Designing a minibinder for a YtxH domain-containing protein

The target is a YtxH domain-containing protein from Bacteroidales, or possibly one domain of it. The site is a long helical surface that mixes hydrophobic and charged side chains.

Target sequence: MENNNDPRVHIYANLDNVQDDLEKAAKERKDEIKQEAKDEINSLKDGVKDLKNEAKDSYKDYKDMKNDSDDPLAKEKISTAKEASKVVEKGIEHDYNQTKAQIEEEADRRINSIDQMLDNSK

Starting binder, 67 residues: MSRRRRRFRLWLALYRLAIRVFWRRMRQGDDDGAEEIFEVFVEVVAAMRSGSPEEQEAAIDELEALL

The predicted pose of the binder on its target:
Amino acid sequence: MENNNDPRVHIYANLDNVQDDLEKAAKERKDEIKQEAKDEINSLKDGVKDLKNEAKDSYKDYKDMKNDSDDPLAKEKISTAKEASKVVEKGIEHDYNQTKAQIEEEADRRINSIDQMLDNSK
Amino acid sequence: MSRRRRRFRLWLALYRLAIRVFWRRMRQGDDDGAEEIFEVFVEVVAAMRSGSPEEQEAAIDELEALL
Repeated sequence: MENNNDPRVHIYANLDNVQDDLEKAAKERKDEIKQEAKDEINSLKDGVKDLKNEAKDSYKDYKDMKNDSDDPLAKEKISTAKEASKVVEKGIEHDYNQTKAQIEEEADRRINSIDQMLDNSK
Repeated sequence: MSRRRRRFRLWLALYRLAIRVFWRRMRQGDDDGAEEIFEVFVEVVAAMRSGSPEEQEAAIDELEALL
């Protein structure tokens, strides 16, 4: 801020300080919103990973049981179960990706709302 | 926990239960019962991909009724 004798310079300097504080607070809040979304997505990732591992283990147990059986249709049943397992896994991944996108869209809307409040305060 | 995270967590729990029931029926040799679960499961996935919130809730309710 350039120092001169016009008293309006002090008023504008104070307004700039307030605006700088508002911009700093807004940035901190936007960073919090981003981190909250990231944490939520990571928590969902862990649940999805656990579920996919459970489905894979269940298929393996079924396959081992059928290979040890004298079921004449064992190979056909194993093949069908493998295809069903793939459909389930793709469904889980799709639903995760859709929910992740919703979390990101909400975070973006909250961030845009903060930017609009800043623009209105100028 | 956000409402969306809670909803997804509850949906994951239902999904997990459906997977366990499906494989239990497969291991018991109840192929018709397993196929019934799988067909509704595919409907739930389709509703989640392109359904309205109301269609999604209806599909989930149908799956719960089988479990």

Every structure and binding effect here is inferred by computation, not observed in experiment. Each candidate makes replacements in the template, the best binder so far, and is compared with it.

1. The starting binder has no reliable placement on the target, so its Arg16, in the first helix, has no known partners. Would histidine in place of Arg16 make the binder better?

Prediction: Probably not; it looks worse. The placement stays uncertain, so contacts cannot explain the loss.

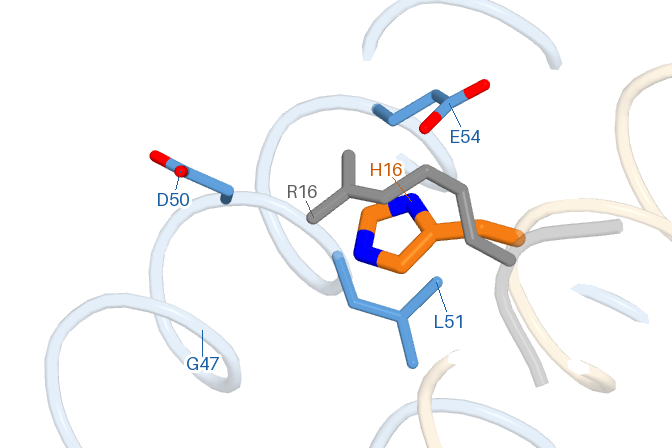
Histidine in place of binder Arg16, with the old side chain gray, the new one orange, and target Gly47, Asp50, Leu51 and Glu54 blue. Dashes in these pictures mark polar contacts in a single prediction; the description keeps to bonds found in a majority of the models.

2. Binder Leu12, in the same helix, also lacks established contacts. What is the effect on binding of asparagine in place of Leu12?

Prediction: Negative. Again no dependable complex emerges. Asparagine generally favors helices less than leucine does, which may contribute.

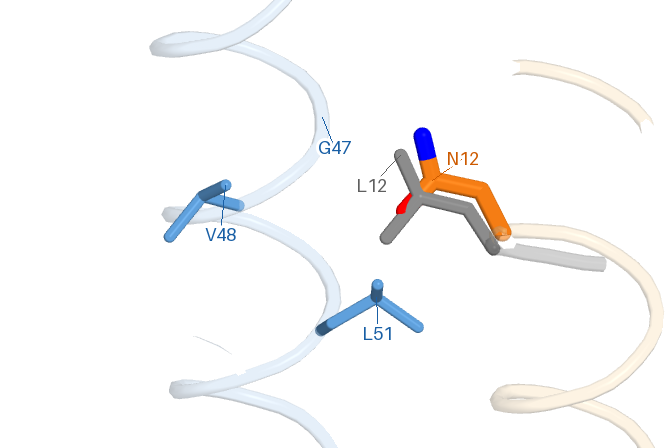
Asparagine in place of binder Leu12, with target Gly47, Val48 and Leu51.

3. Binder Arg16 and Arg20 sit a helical turn apart, their partners unknown. Does phenylalanine in place of both leave the predicted affinity intact?

Prediction: No, affinity drops. Trading two charges for aromatic rings leaves the binder's position unresolved.

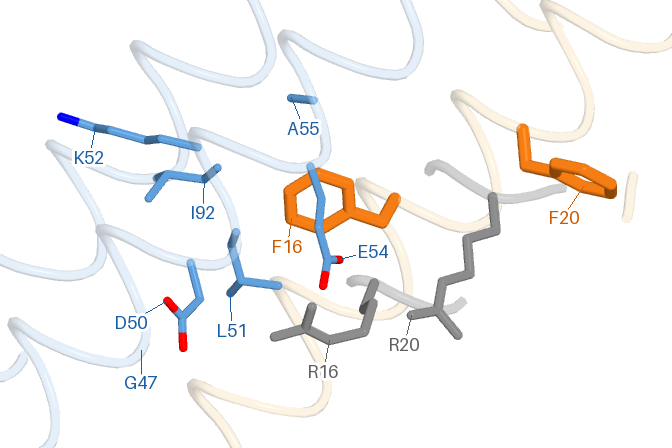
Phenylalanines in place of binder Arg16 and Arg20, with target Asp50, Leu51, Glu54 and their neighbors.

4. Now take methionine in place of both Arg4 and Arg5, and lysine in place of Phe22, all first-helix binder positions without known contacts. Does this hurt or help binding?

Prediction: It hurts. There is still no trustworthy interface to explain why, and the starting design remains the template.

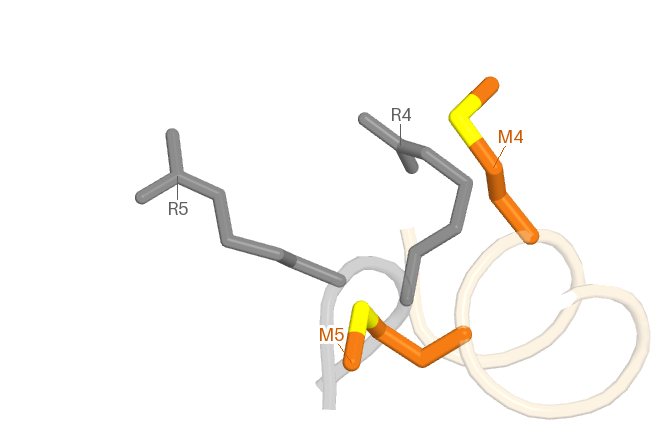
Methionines in place of binder Arg4 and Arg5, with the old binder overlaid on the new pose and no target residue near enough to draw.

5. Would threonine in place of Arg5, with lysine in place of Phe38 in the second helix, make the binder better? Neither old residue has a defined partner.

Prediction: Probably, yes. A credible complex appears, in which Thr5 hydrogen-bonds to target Glu40 and touches Leu44, while Lys38 rests against target Thr80. Both may suit these partly polar surroundings, but their contributions cannot be separated. This candidate becomes the template.

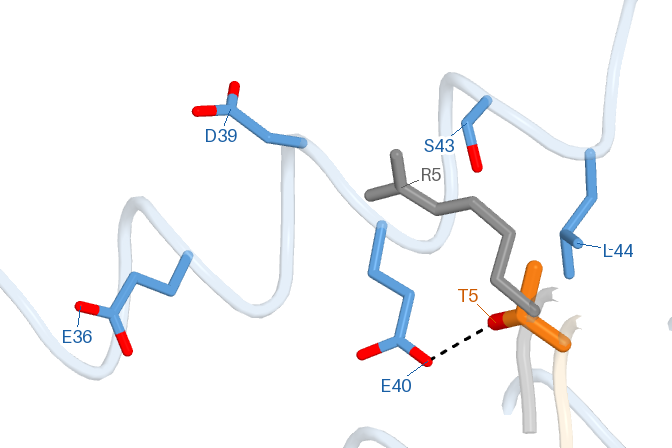
Threonine in place of binder Arg5, with target Glu40, Ser43, Leu44 and their neighbors.

6. In the first helix, binder Phe8 nestles among target Leu44, Val48, Asp95, Tyr96 and Thr99. Binder Tyr15 touches target Leu51, Gly91, Ile92 and Asp95, hydrogen-bonding to Asp95 and the Gly91 backbone. What is the effect of isoleucine in place of both?

Prediction: Negative. The binder loses its defined placement. Isoleucine probably cannot fill the space of these rings, and it has no hydroxyl for hydrogen bonding.

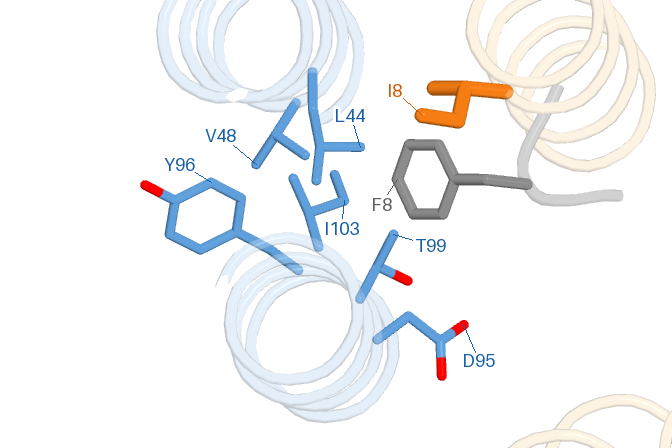
Isoleucine in place of binder Phe8, with target Leu44, Val48, Tyr96 and their neighbors.

7. Binder Arg4 forms salt bridges with target Glu40 and Glu106 and touches Ile103. Binder Leu12 meets target Gly47 and Leu51, while binder Arg16 meets Leu51 and pairs with Glu54. Do alanine in place of Arg4, isoleucine in place of Leu12 and tyrosine in place of Arg16 leave the predicted affinity intact?

Prediction: Yes, it is about the same. Ala4 only grazes the target, Ile12 keeps target Leu51, and Tyr16 lies against target Asp50, Leu51 and Glu54. That ring and a new hydrogen bond from the binder's Ser2 backbone to target Glu40 may offset the lost salt bridges. The template stands.

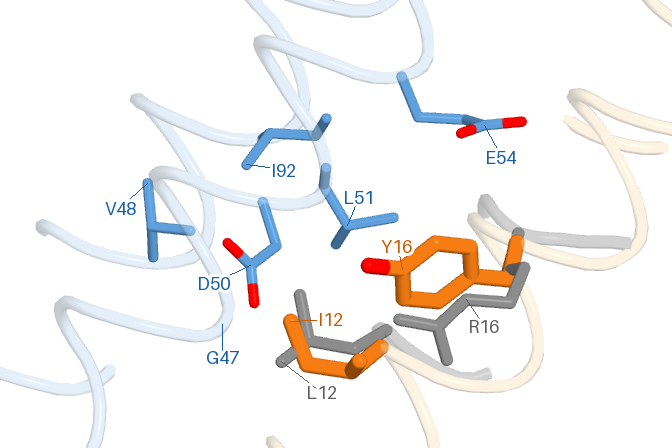
Tyrosine in place of binder Arg16 and isoleucine in place of Leu12, with target Gly47, Asp50, Leu51 and Glu54.

8. Binder Leu12 still lies against target Gly47 and Leu51. Does tyrosine in place of Leu12 hurt or help?

Prediction: It hurts. Tyrosine keeps both contacts, but binder Thr5 loses target Leu44, and binder Phe8 loses target Val48 and Asp95. The rigid ring may wedge its neighbors away.

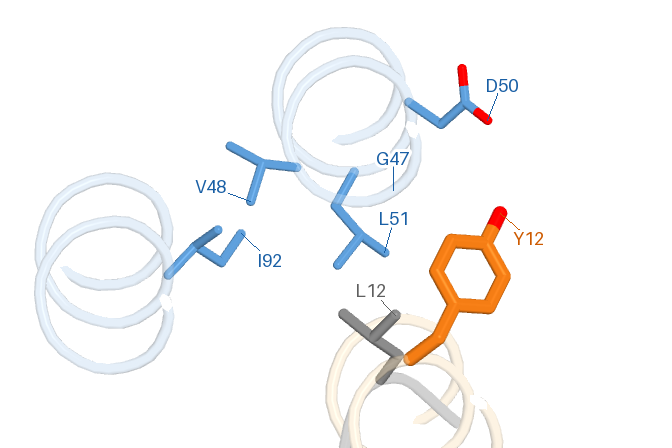
Tyrosine in place of binder Leu12, with target Gly47, Val48, Leu51 and their neighbors.

9. Farther along the first helix, binder Trp23 contacts target Ser58, Tyr59, Tyr62 and Ala81. Would phenylalanine in place of Trp23 make the binder better?

Prediction: Probably, yes. Phenylalanine keeps the same partners. Binder Phe8 and Leu12 now reach target Ile92, and binder Tyr15 reaches target Val88, although a few other contacts lapse. The smaller ring may let the helix settle more snugly. This is the new template.

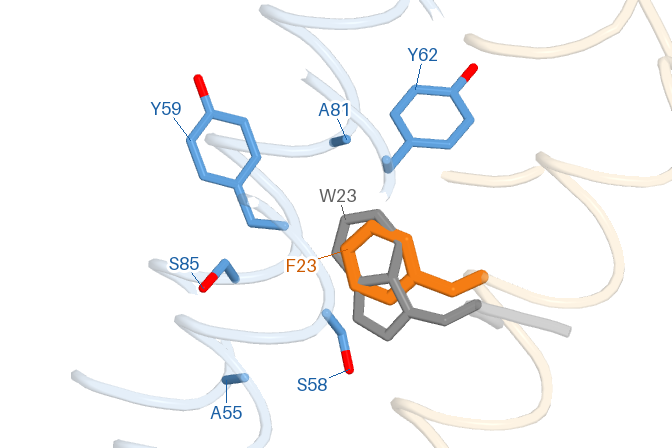
Phenylalanine in place of binder Trp23, with target Ser58, Tyr59, Tyr62 and Ala81.

10. Binder Phe8 sits among target Leu44, Val48, Ile92, Asp95 and Tyr96, and binder Ile19 touches target Ala55 and Val88. What is the effect of alanine in place of Phe8 with tyrosine in place of Ile19?

Prediction: Negative. Tyr19 adds hydrogen bonds to target Ser85 and the Ala55 backbone, but Ala8 retains only target Leu44, and binder Tyr15 loses target Leu51 and Val88. Either a cavity at position 8 or crowding at 19 could be responsible.

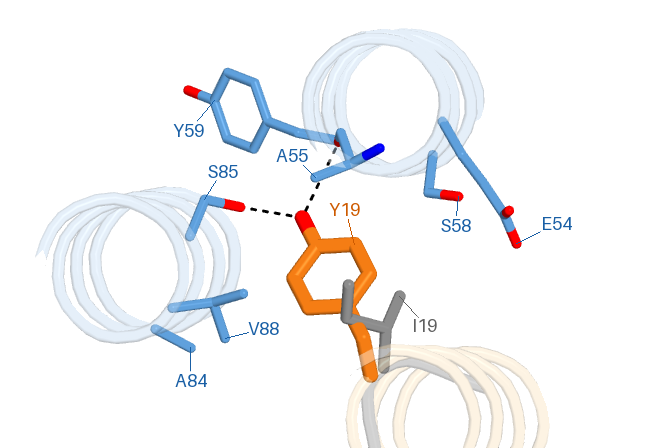
Tyrosine in place of binder Ile19, with target Ala55, Ser85, Val88 and their neighbors.

11. Binder Phe8 occupies that same pocket, and binder Arg20 forms a salt bridge with target Glu54. Do isoleucine in place of Phe8 and histidine in place of Arg20 leave the predicted affinity intact?

Prediction: No, affinity drops. Ile8 reaches only target Leu44 and Thr99, and the shorter, mostly uncharged His20 finds no lasting partner. Every candidate lacking Phe8 fares worse, though each carries another replacement too.

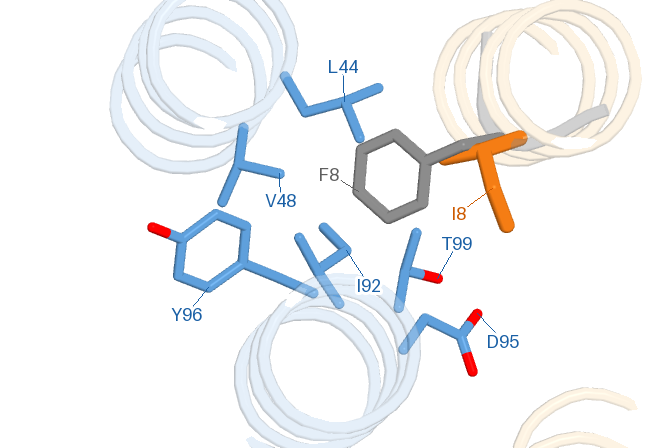
Isoleucine in place of binder Phe8, with target Leu44, Val48, Ile92, Tyr96 and Thr99.

12. In the second helix, binder Glu35 brushes target Thr80. Binder Arg49 leans on and hydrogen-bonds to target His94, and pairs with Asp95. Do aspartate in place of Glu35 and lysine in place of Arg49 hurt or help?

Prediction: Neither. Asp35 remains peripheral and Lys49 holds no consistent contact, suggesting that the arginine's polar interactions add little. The template is unchanged.

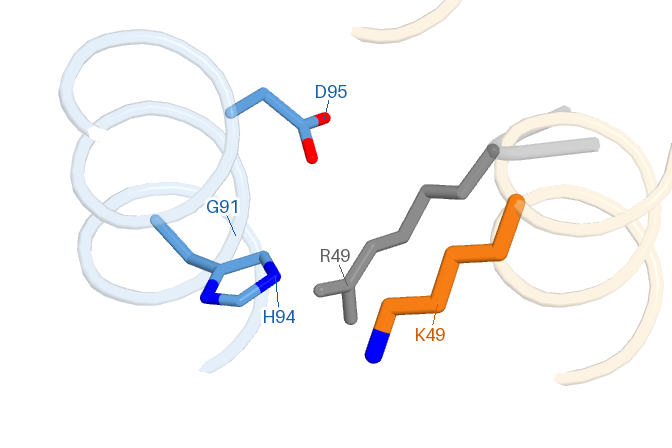
Lysine in place of binder Arg49, with target Gly91, His94 and Asp95.

13. Binder Tyr15 lies against target Leu51, Val88, Gly91 and Ile92 and hydrogen-bonds to Asp95. Binder Arg27, later in that helix, touches target Met65. Would histidine in place of Tyr15 and valine in place of Arg27 make the binder better?

Prediction: Probably not; it looks far worse. The complex is no longer reliably modelled. Histidine may be too short and polar for tyrosine's role, though valine could share the blame.

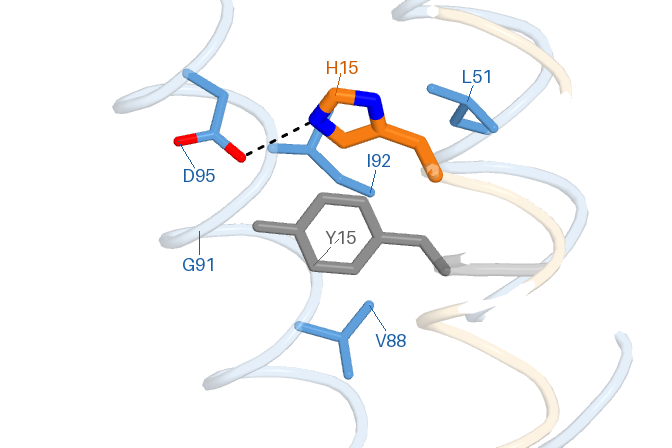
Histidine in place of binder Tyr15, with target Leu51, Val88, Gly91, Ile92 and Asp95.

14. Binder Leu12 touches target Gly47, Leu51 and Ile92, while binder Ala18 (first helix) and Glu57 (third) have no regular partners. What is the effect of lysine in place of Leu12, glycine in place of Ala18 and glutamine in place of Glu57?

Prediction: Positive. Lys12 keeps target Ile92 and hydrogen-bonds to the target backbone at Leu44 and Asp46, while Gly18 and Gln57 stay off the interface. Lysine's flexible chain may suit this spot, but its effect is not isolated. All three enter the template.

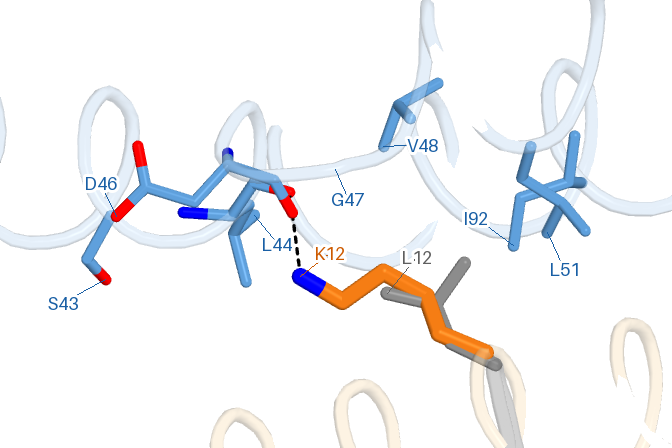
Lysine in place of binder Leu12, with target Leu44, Asp46, Ile92 and their neighbors.

15. Binder Tyr15 keeps its partners, with hydrogen bonds to target Asp95 and the Gly91 backbone. Does arginine in place of Tyr15 leave the predicted affinity intact?

Prediction: No, affinity drops. Arginine forms a salt bridge with target Asp95 but loses Val88. The binder shifts, bringing its Arg4 near the like-charged target Arg110. Charge pairing apparently cannot make up for the ring's fit.

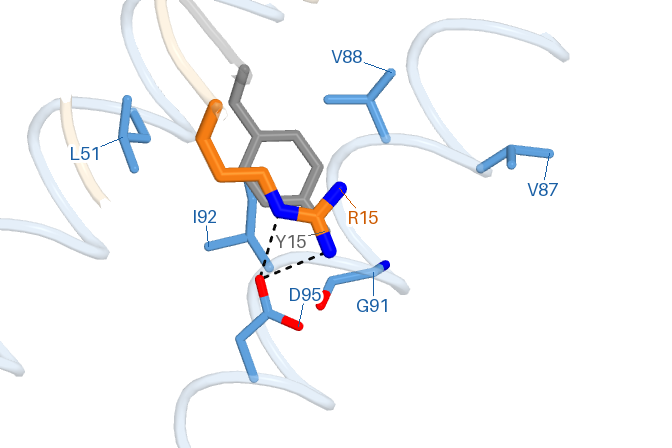
Arginine in place of binder Tyr15, with target Leu51, Val88, Gly91, Ile92 and Asp95.

16. Binder Arg49 now forms only its salt bridge with target Asp95. Does isoleucine in place of Arg49 hurt or help?

Prediction: It helps. Ile49 rests against target His94, and nonpolar contact may be worth more here than the charge pair. Binder Lys12 also exchanges its backbone hydrogen bonds for contact with target Gly47 and Leu51. This candidate becomes the template.

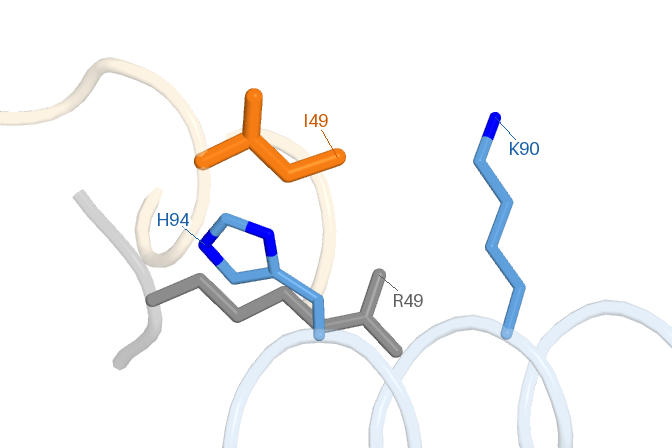
Isoleucine in place of binder Arg49, with target Lys90 and His94 and the old binder overlaid on the new pose.

Candidate 16 is the best overall, with a confidently modelled interface and far better predicted binding than the start. It carries Thr5, Lys12, Gly18, Phe23, Lys38, Ile49 and Gln57.

Final binder: MSRRTRRFRLWKALYRLGIRVFFRRMRQGDDDGAEEIKEVFVEVVAAMISGSPEEQQAAIDELEALL

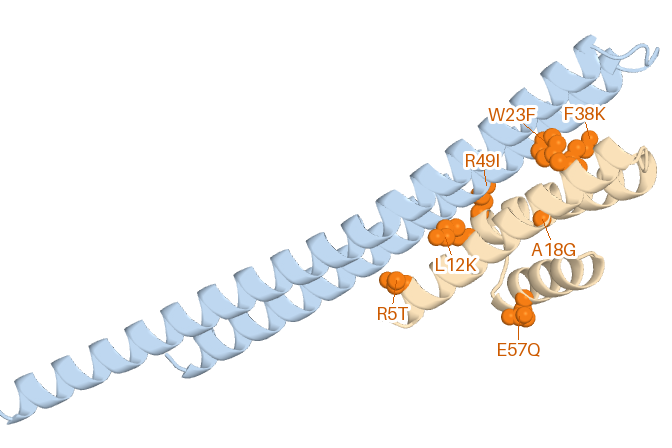
The final complex, with the target pale blue, the binder pale orange, and side chains that differ from the start as orange spheres.

What does this target want? The predictions favor well-fitted aromatic rings along the binder's first helix: Phe8 among target Leu44, Val48, Ile92 and Tyr96; Tyr15 between target Leu51 and Gly91, bonded to Asp95; and phenylalanine rather than tryptophan at 23, beside target Tyr59 and Tyr62. The second helix adds nonpolar contact, with Phe41, Val42 and Val45 covering target Val87, Val88 and Gly91, and Ile49 against target His94.

Around this core, the favored design offers polar partners to the target's acidic residues: Arg4 and Thr5 to Glu40, Arg16 and Arg20 to Glu54, and Lys38 to Glu83. Binder position 12 appears to suit leucine or lysine. The predictions argue against asparagine or tyrosine there, against smaller side chains at 8, and against giving up Tyr15, even for a salt bridge.